Scientist: The starting design is an antibody Fv against 5-aminolevulic acid synthase from Rhodobacterales.

Target: MGRKTMRTAGILAAVLWAGIAQAQDVPVETGVNGGSAVSLYLHPFLTPEEVSTLRVVASNEQALSLFVSSRSGHAALAVSPEDGFVRSGAPVPSAVALGDLPDAAAARMAALAECDKLRKGAAPCVVVLEVAPSS

Starting design: VH: EVQLVQSGAEVKKPGASVKVSCKASGYSFRSHFIHWVRQAPGQGLEWIGYINPQNGGTTYRRKFQGRVTMTADTSTSTVYMELSSLRSEDTAVYYCARDSIFNFAFHYWGQGTLVTVSS VL: DVQVTQSPSSLSASVGDRVTITCRSSQSIDLSDPYNSLSWYLHKPGKAPQLLIYEASKRASGVPDRFSGSGSGTDFTLTISSLQPEDFATYYCQQTYVNLNTFGQGTKVEIK

The two are predicted to dock like this:
Amino acid sequence: MGRKTMRTAGILAAVLWAGIAQAQDVPVETGVNGGSAVSLYLHPFLTPEEVSTLRVVASNEQALSLFVSSRSGHAALAVSPEDGFVRSGAPVPSAVALGDLPDAAAARMAALAECDKLRKGAAPCVVVLEVAPSS
Amino acid sequence: EVQLVQSGAEVKKPGASVKVSCKASGYSFRSHFIHWVRQAPGQGLEWIGYINPQNGGTTYRRKFQGRVTMTADTSTSTVYMELSSLRSEDTAVYYCARDSIFNFAFHYWGQGTLVTVSS
Amino acid sequence: DVQVTQSPSSLSASVGDRVTITCRSSQSIDLSDPYNSLSWYLHKPGKAPQLLIYEASKRASGVPDRFSGSGSGTDFTLTISSLQPEDFATYYCQQTYVNLNTFGQGTKVEIK
């Protein structure tokens, strides 16, 4: 009872700051897909189609292999909150998927930097998917 | 404003090689595979293969294995397809096409490059 | 080796006709996976192919609603509900299975 109450209070506090600390309010789905650890960040701006696509990548080994070709590398997908990554049946030009990088920080930084250069929206890009070796 | 701009038409003799370029702009070059598709006169579309610009990894249709080489230059955002030991049946329009990030639907195509192989 | 066969190979039709083109593959695909898909293209001489339908039933950006796709497994259909003058062209289906792509032989739609 007390442990659940303390966790619930902590979670509610993080939710109350959703507008200020978006990373704290974002649901994260994690799992293992083949030889990779996958983290899916379910930002509120993602459409149902976009969420469904990310979940397939997170859970289907064949789909993941097209996104990340090296089992030893790190990958990240960065998107603009205002642009998204799939709109009206077409991939958005500002969506960036980079893989085969040496560590998670390198993958995040490279994907975010390229996405920020391409985005049309004012809000900075965010990471929606991360992939790491499961070794 | 995604664009794929291909090199100009080529005329080659049997036994020669041809190298066709495809320059990409308006998107993250390393985030998408580039595919090559050809159409010979009076024939349908024929998929040749793809290259992953992130690492240079390639997949070729078995028919072309040993004769086709694809390369990518990330500094110029350009993909090349080289077809060797040309035959008259290699006469075709060659297209580059970009997939989407998570599937092989070809939303964007180059304008095509006519390669004519004649003696 | 995946085989993809379109039917018919050609057809004659008038403006306003309903046109149905079928695509049959020797390899069944699971459409819940976006990397296993069936796409449809329109192709006119001297122009690049144009994507019409992806993931069997989804219209690409800018494609009119008279185009629709359906099917699953090995059997797929492209329907043009009311043929327009600009729709006289050759149509190709494309099966994607993992990292391999195979085009059907094409269906030429001609003016009657």

How does it sit?

Colleague: The structures and outcomes are all computational predictions, not measured in any assay. Numbering runs sequentially along each chain, and binder residues are marked VH or VL.

CDR-H1 and CDR-H2 lie along the target strand from Val96 to Leu98. In CDR-H3, VH Phe102 meets target Thr53, Val57, Phe67, Leu77 and Phe85. CDR-L1 rests against helical target residues, including Val56 and Ala63.

Scientist: What happens with arginine in place of VH Ser28 and threonine in place of VL Tyr97?

Colleague: The serine contacts target Val96 and hydrogen-bonds to Glu114, while the tyrosine grazes target Gln62. This variant ranks far worse than the start and has no reliable placement. Arginine may be too bulky for the serine's site, but either substitution could be responsible.

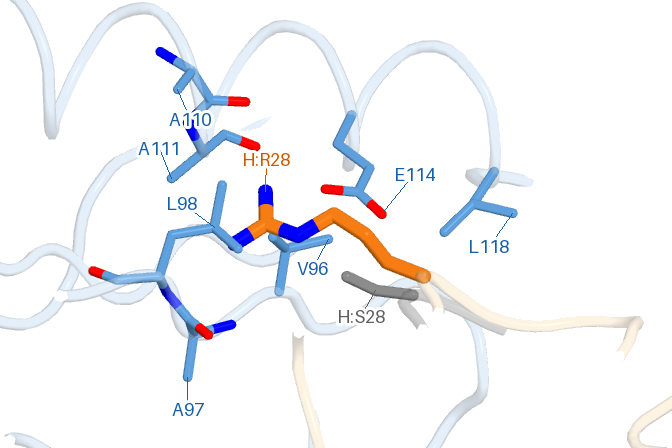
Arginine (orange) in place of VH Ser28 (gray), overlaid on the earlier pose, with target residues including Val96 and Glu114 in blue. Here and below, any dashes link polar atoms that lie close in one sampled model; only those that persist from model to model count as bonds in the text.

Scientist: And valine in place of VH Tyr27, with histidine in place of VL Lys58?

Colleague: The tyrosine brushes target Pro93 and Leu118, and the lysine forms a salt bridge with target Glu49. Predicted binding is about the same, so the start remains the current lead. Valine keeps the faint contacts, while histidine makes no lasting one. The salt bridge therefore seems dispensable here.

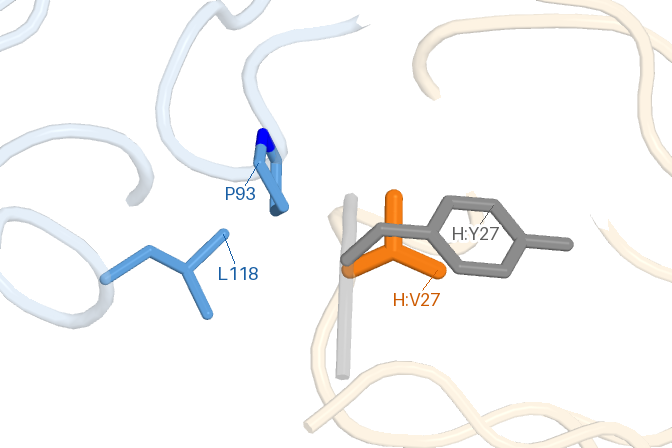
Valine in place of VH Tyr27, beside target Pro93 and Leu118.

Scientist: What about phenylalanine in place of VH Tyr108?

Colleague: This CDR-H3 tyrosine only just reaches target Pro91. The variant ranks worse. Phenylalanine actually sits more fully against that proline, so the contacts do not explain the decline.

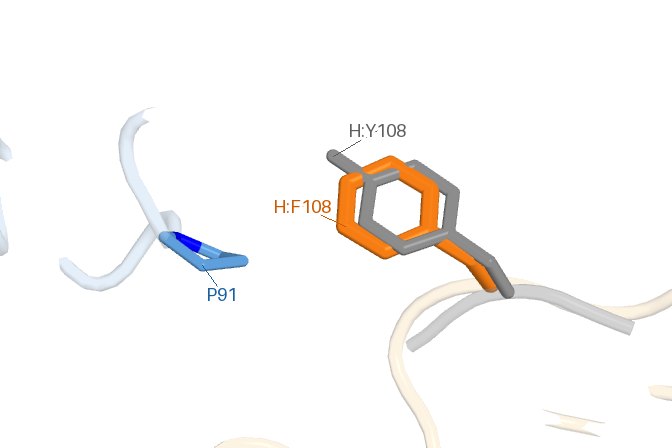
Phenylalanine in place of VH Tyr108, near target Pro91.

Scientist: How does threonine in place of VH Arg30 fare with serine in place of VL Asn99?

Colleague: The arginine lies against target Leu98, and the asparagine skims target Leu66. Predicted affinity decreases sharply, and the binding geometry becomes uncertain. Threonine may lack the reach to cover Leu98, although its effect cannot be separated from the serine's.

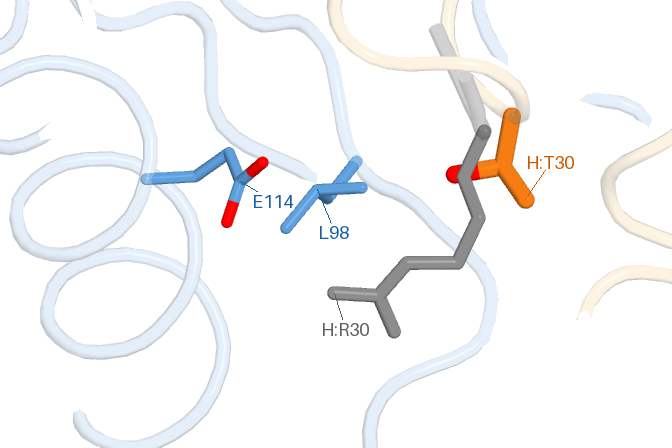
Threonine in place of VH Arg30, with target Leu98 and Glu114.

Scientist: What does phenylalanine in place of VH His107 do?

Colleague: The histidine, in CDR-H3, rests on target Pro91. Predicted binding is stronger, and this variant becomes the current lead. Phenylalanine covers both Ala90 and Pro91 of the target. Elsewhere, VH Ile101 gains contact with target Ala97, and VL Ser61 forms a backbone-to-backbone hydrogen bond with target Gly89. A nonpolar ring probably suits this alanine and proline surface better than a polar imidazole does.

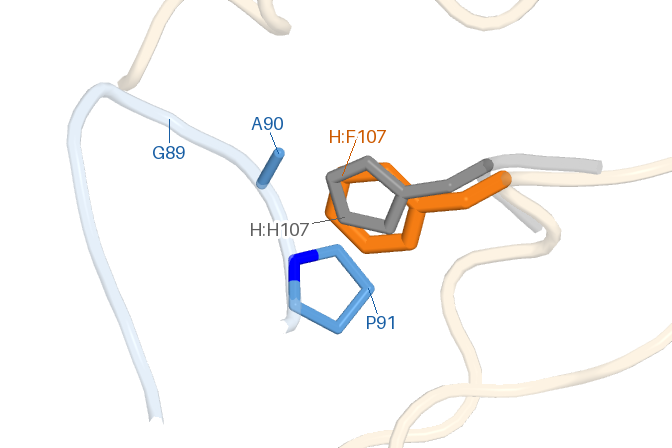
Phenylalanine in place of VH His107, beside target Gly89, Ala90 and Pro91.

Scientist: From there, what about tyrosine in place of VH Gln54 and glycine in place of VH Phe107?

Colleague: The glutamine touches target Leu98 and hydrogen-bonds to the backbone of Ala97 and Gly99. The phenylalanine covers target Ala90 and Pro91. The pair ranks far worse than the current lead, with no dependable pose. Losing the amide, losing the ring or loosening CDR-H3 with glycine could each contribute.

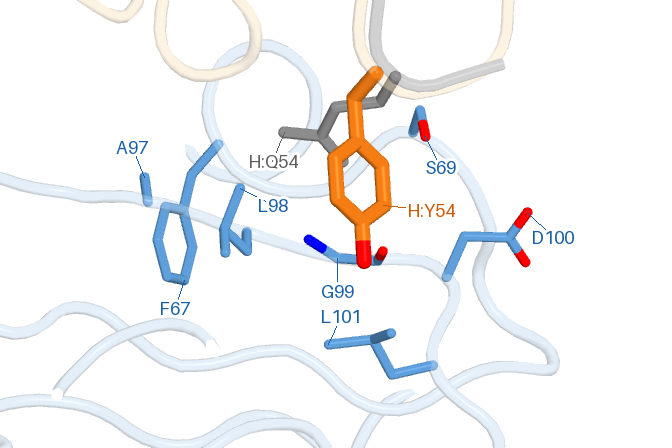
Tyrosine in place of VH Gln54, overlaid on the earlier pose near target Ala97, Leu98 and Gly99.

Scientist: And leucine in place of VH Arg30, with serine in place of VH Asn55?

Colleague: In the current lead, the arginine contacts target Leu98 and forms a salt bridge with Glu114, while the asparagine hydrogen-bonds to target Ser69. Predicted binding is weaker. Leucine preserves the Leu98 contact but cannot pair with the glutamate, and the shorter serine hardly reaches target Ser69. Either missing polar interaction might account for it.

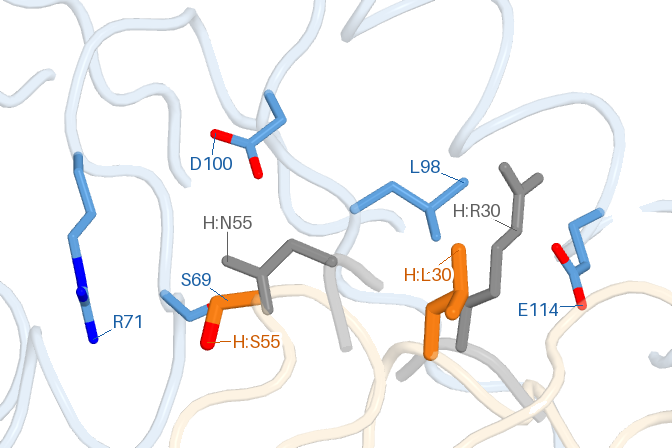
Leucine in place of VH Arg30 and serine in place of VH Asn55, near target Ser69, Leu98 and Glu114.

Scientist: What comes of serine in place of VH Asn103 and isoleucine in place of VL Val98?

Colleague: The asparagine has no persistent target contact, and the valine lightly touches target Gln62. Predicted affinity increases greatly, so both substitutions join VH Phe107 in the current lead.

Serine also makes no lasting contact, while isoleucine settles against target Gln62. VH Ser100, Ile101 and Phe102 gain contacts with target Pro91, Leu77 and Val86, respectively. VH Phe102 leaves target Thr53 and Val57, and VH Gln54 loses its bond to target Ala97. The larger isoleucine may fill a gap and serine may let CDR-H3 resettle, but neither can be credited alone.

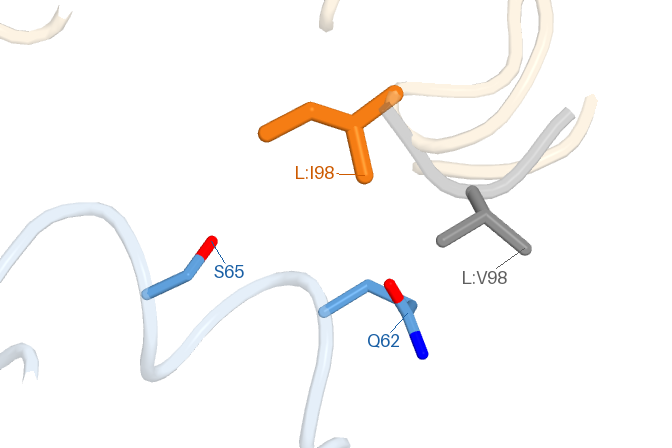
Isoleucine in place of VL Val98, with target Gln62 and Ser65.

Scientist: How about valine in place of VL Tyr35 and lysine in place of VL Tyr54?

Colleague: The first tyrosine lies against target Val56 and Ala63, and the second, in the framework, against target Gly89. This variant ranks far worse. Valine touches target Gln62 and Ala63 but misses Val56. Lysine keeps the Gly89 contact and adds a salt bridge to target Glu49. Meanwhile, VH Phe102 shifts from target Val86 and Ala90 back to Thr53 and Val57. The added charge pair apparently cannot offset the altered packing.

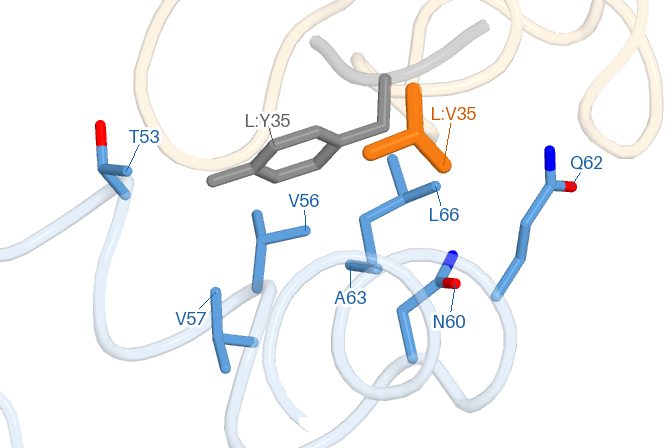
Valine in place of VL Tyr35, near target Val56, Gln62 and Ala63.

Scientist: What about phenylalanine in place of VL Tyr35, on its own?

Colleague: The tyrosine again starts against target Val56 and Ala63. Predicted binding is much weaker. The new ring meets target Ala63 and Leu66, losing Val56, while VH Ile101 loses target Leu77 and VH Phe102 loses target Ala90. The hydroxyl may help position the ring and neighboring loops, although no hydrogen bond from it to the target is evident.

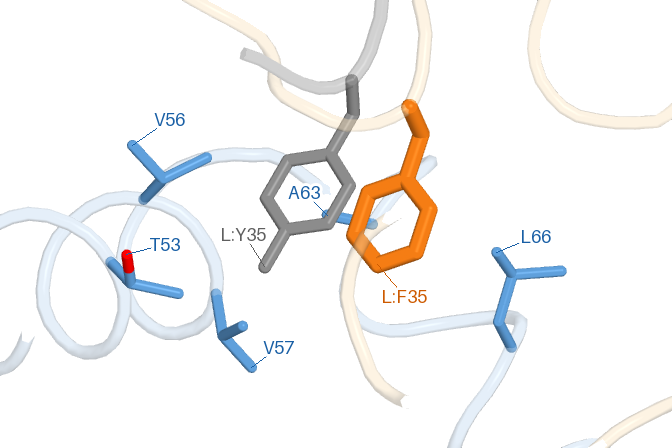
Phenylalanine in place of VL Tyr35, near target Val56, Ala63 and Leu66.

Scientist: And isoleucine in place of VH Phe102?

Colleague: That ring spans target Val86, Ala90 and Pro91 in the current lead. There is a large decrease in predicted affinity. Isoleucine contacts target Phe85 and Val86, giving up the alanine and proline. A smaller, branched side chain probably cannot bridge the same surface as a flat ring.

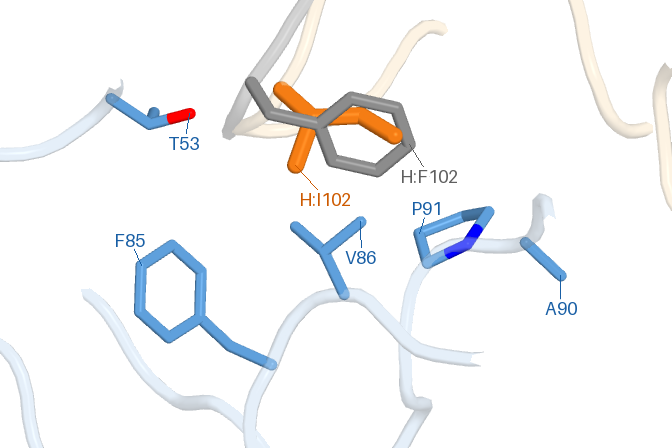
Isoleucine in place of VH Phe102, with target Phe85, Val86, Ala90 and Pro91.

Scientist: What happens with aspartate in place of VH Phe104?

Colleague: The phenylalanine leans on target Gln62 and Leu66. The variant ranks far worse. Aspartate retains only a glancing contact with the leucine. It likely sacrifices nonpolar packing and puts a charge where shedding water is costly.

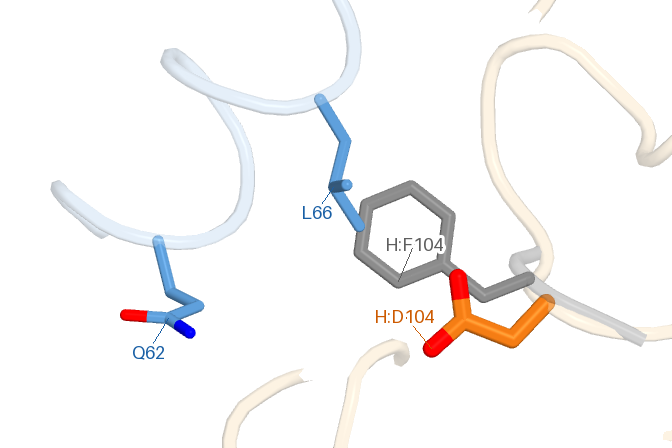
Aspartate in place of VH Phe104, beside target Gln62 and Leu66.

Scientist: How does glycine in place of VH Gln54 fare?

Colleague: The glutamine now hydrogen-bonds to the backbone of target Leu66 and Gly99 and fits against Leu98 and Gly99. Predicted binding becomes far weaker. Glycine makes no sustained target contact, suggesting that the glutamine side chain helps anchor CDR-H2.

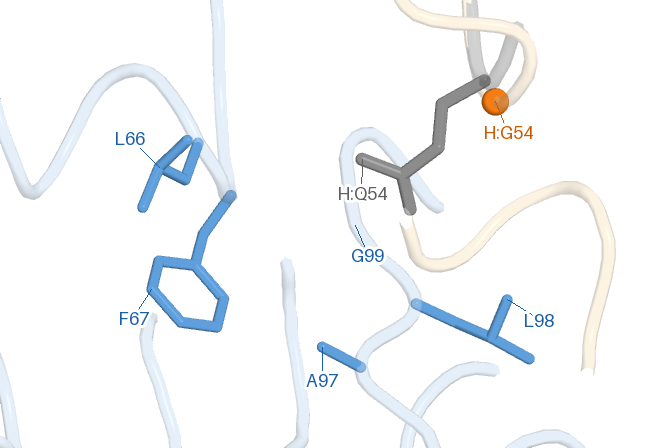
Glycine in place of VH Gln54, near target Leu66, Leu98 and Gly99.

Scientist: And phenylalanine in place of VH Gln54?

Colleague: The glutamine starts with those same backbone bonds and packing contacts. This variant ranks far worse, and its position on the target is unresolved. Together with the glycine result, that suggests the site needs a slender hydrogen-bonding side chain, for which bulk is no substitute.

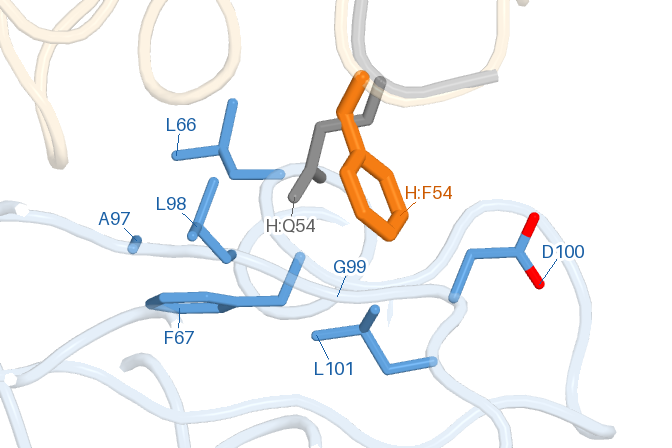
Phenylalanine in place of VH Gln54, near target Leu66, Leu98 and Gly99.

Scientist: Which design is best overall?

Colleague: The one with phenylalanine in place of VH His107, serine in place of VH Asn103 and isoleucine in place of VL Val98. It ranks far better than the start, and its interface is predicted with confidence.

Final design: VH: EVQLVQSGAEVKKPGASVKVSCKASGYSFRSHFIHWVRQAPGQGLEWIGYINPQNGGTTYRRKFQGRVTMTADTSTSTVYMELSSLRSEDTAVYYCARDSIFSFAFFYWGQGTLVTVSS VL: DVQVTQSPSSLSASVGDRVTITCRSSQSIDLSDPYNSLSWYLHKPGKAPQLLIYEASKRASGVPDRFSGSGSGTDFTLTISSLQPEDFATYYCQQTYINLNTFGQGTKVEIK

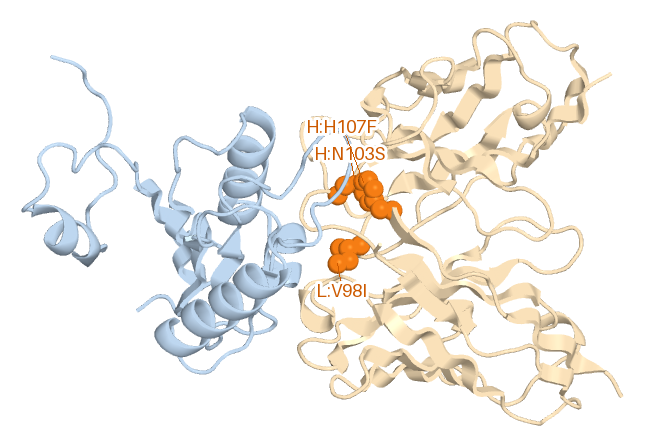
The final complex, with the target pale blue, the binder pale orange and side chains that differ from the start as orange spheres.

Scientist: What does this target want from a binder?

Colleague: The predictions favor aromatic packing from CDR-H3: VH Phe102 across target Val86, Ala90 and Pro91, VH Phe107 on target Pro91, and VH Phe104 on target Gln62 and Leu66. They also favor glutamine at VH position 54 for bonding to the target backbone, and tyrosine at VL position 35 against target Val56 and Ala63. VH Ser103 and VL Ile98 are supported as a pair. Keeping VH Ser28, Arg30 and Asn55 looks prudent, though that evidence comes only from paired substitutions.

They argue against removing the hydroxyl from VL Tyr35 or VH Tyr108, putting isoleucine in place of VH Phe102 or aspartate in place of VH Phe104, and trading VH Gln54 for glycine or an aromatic ring.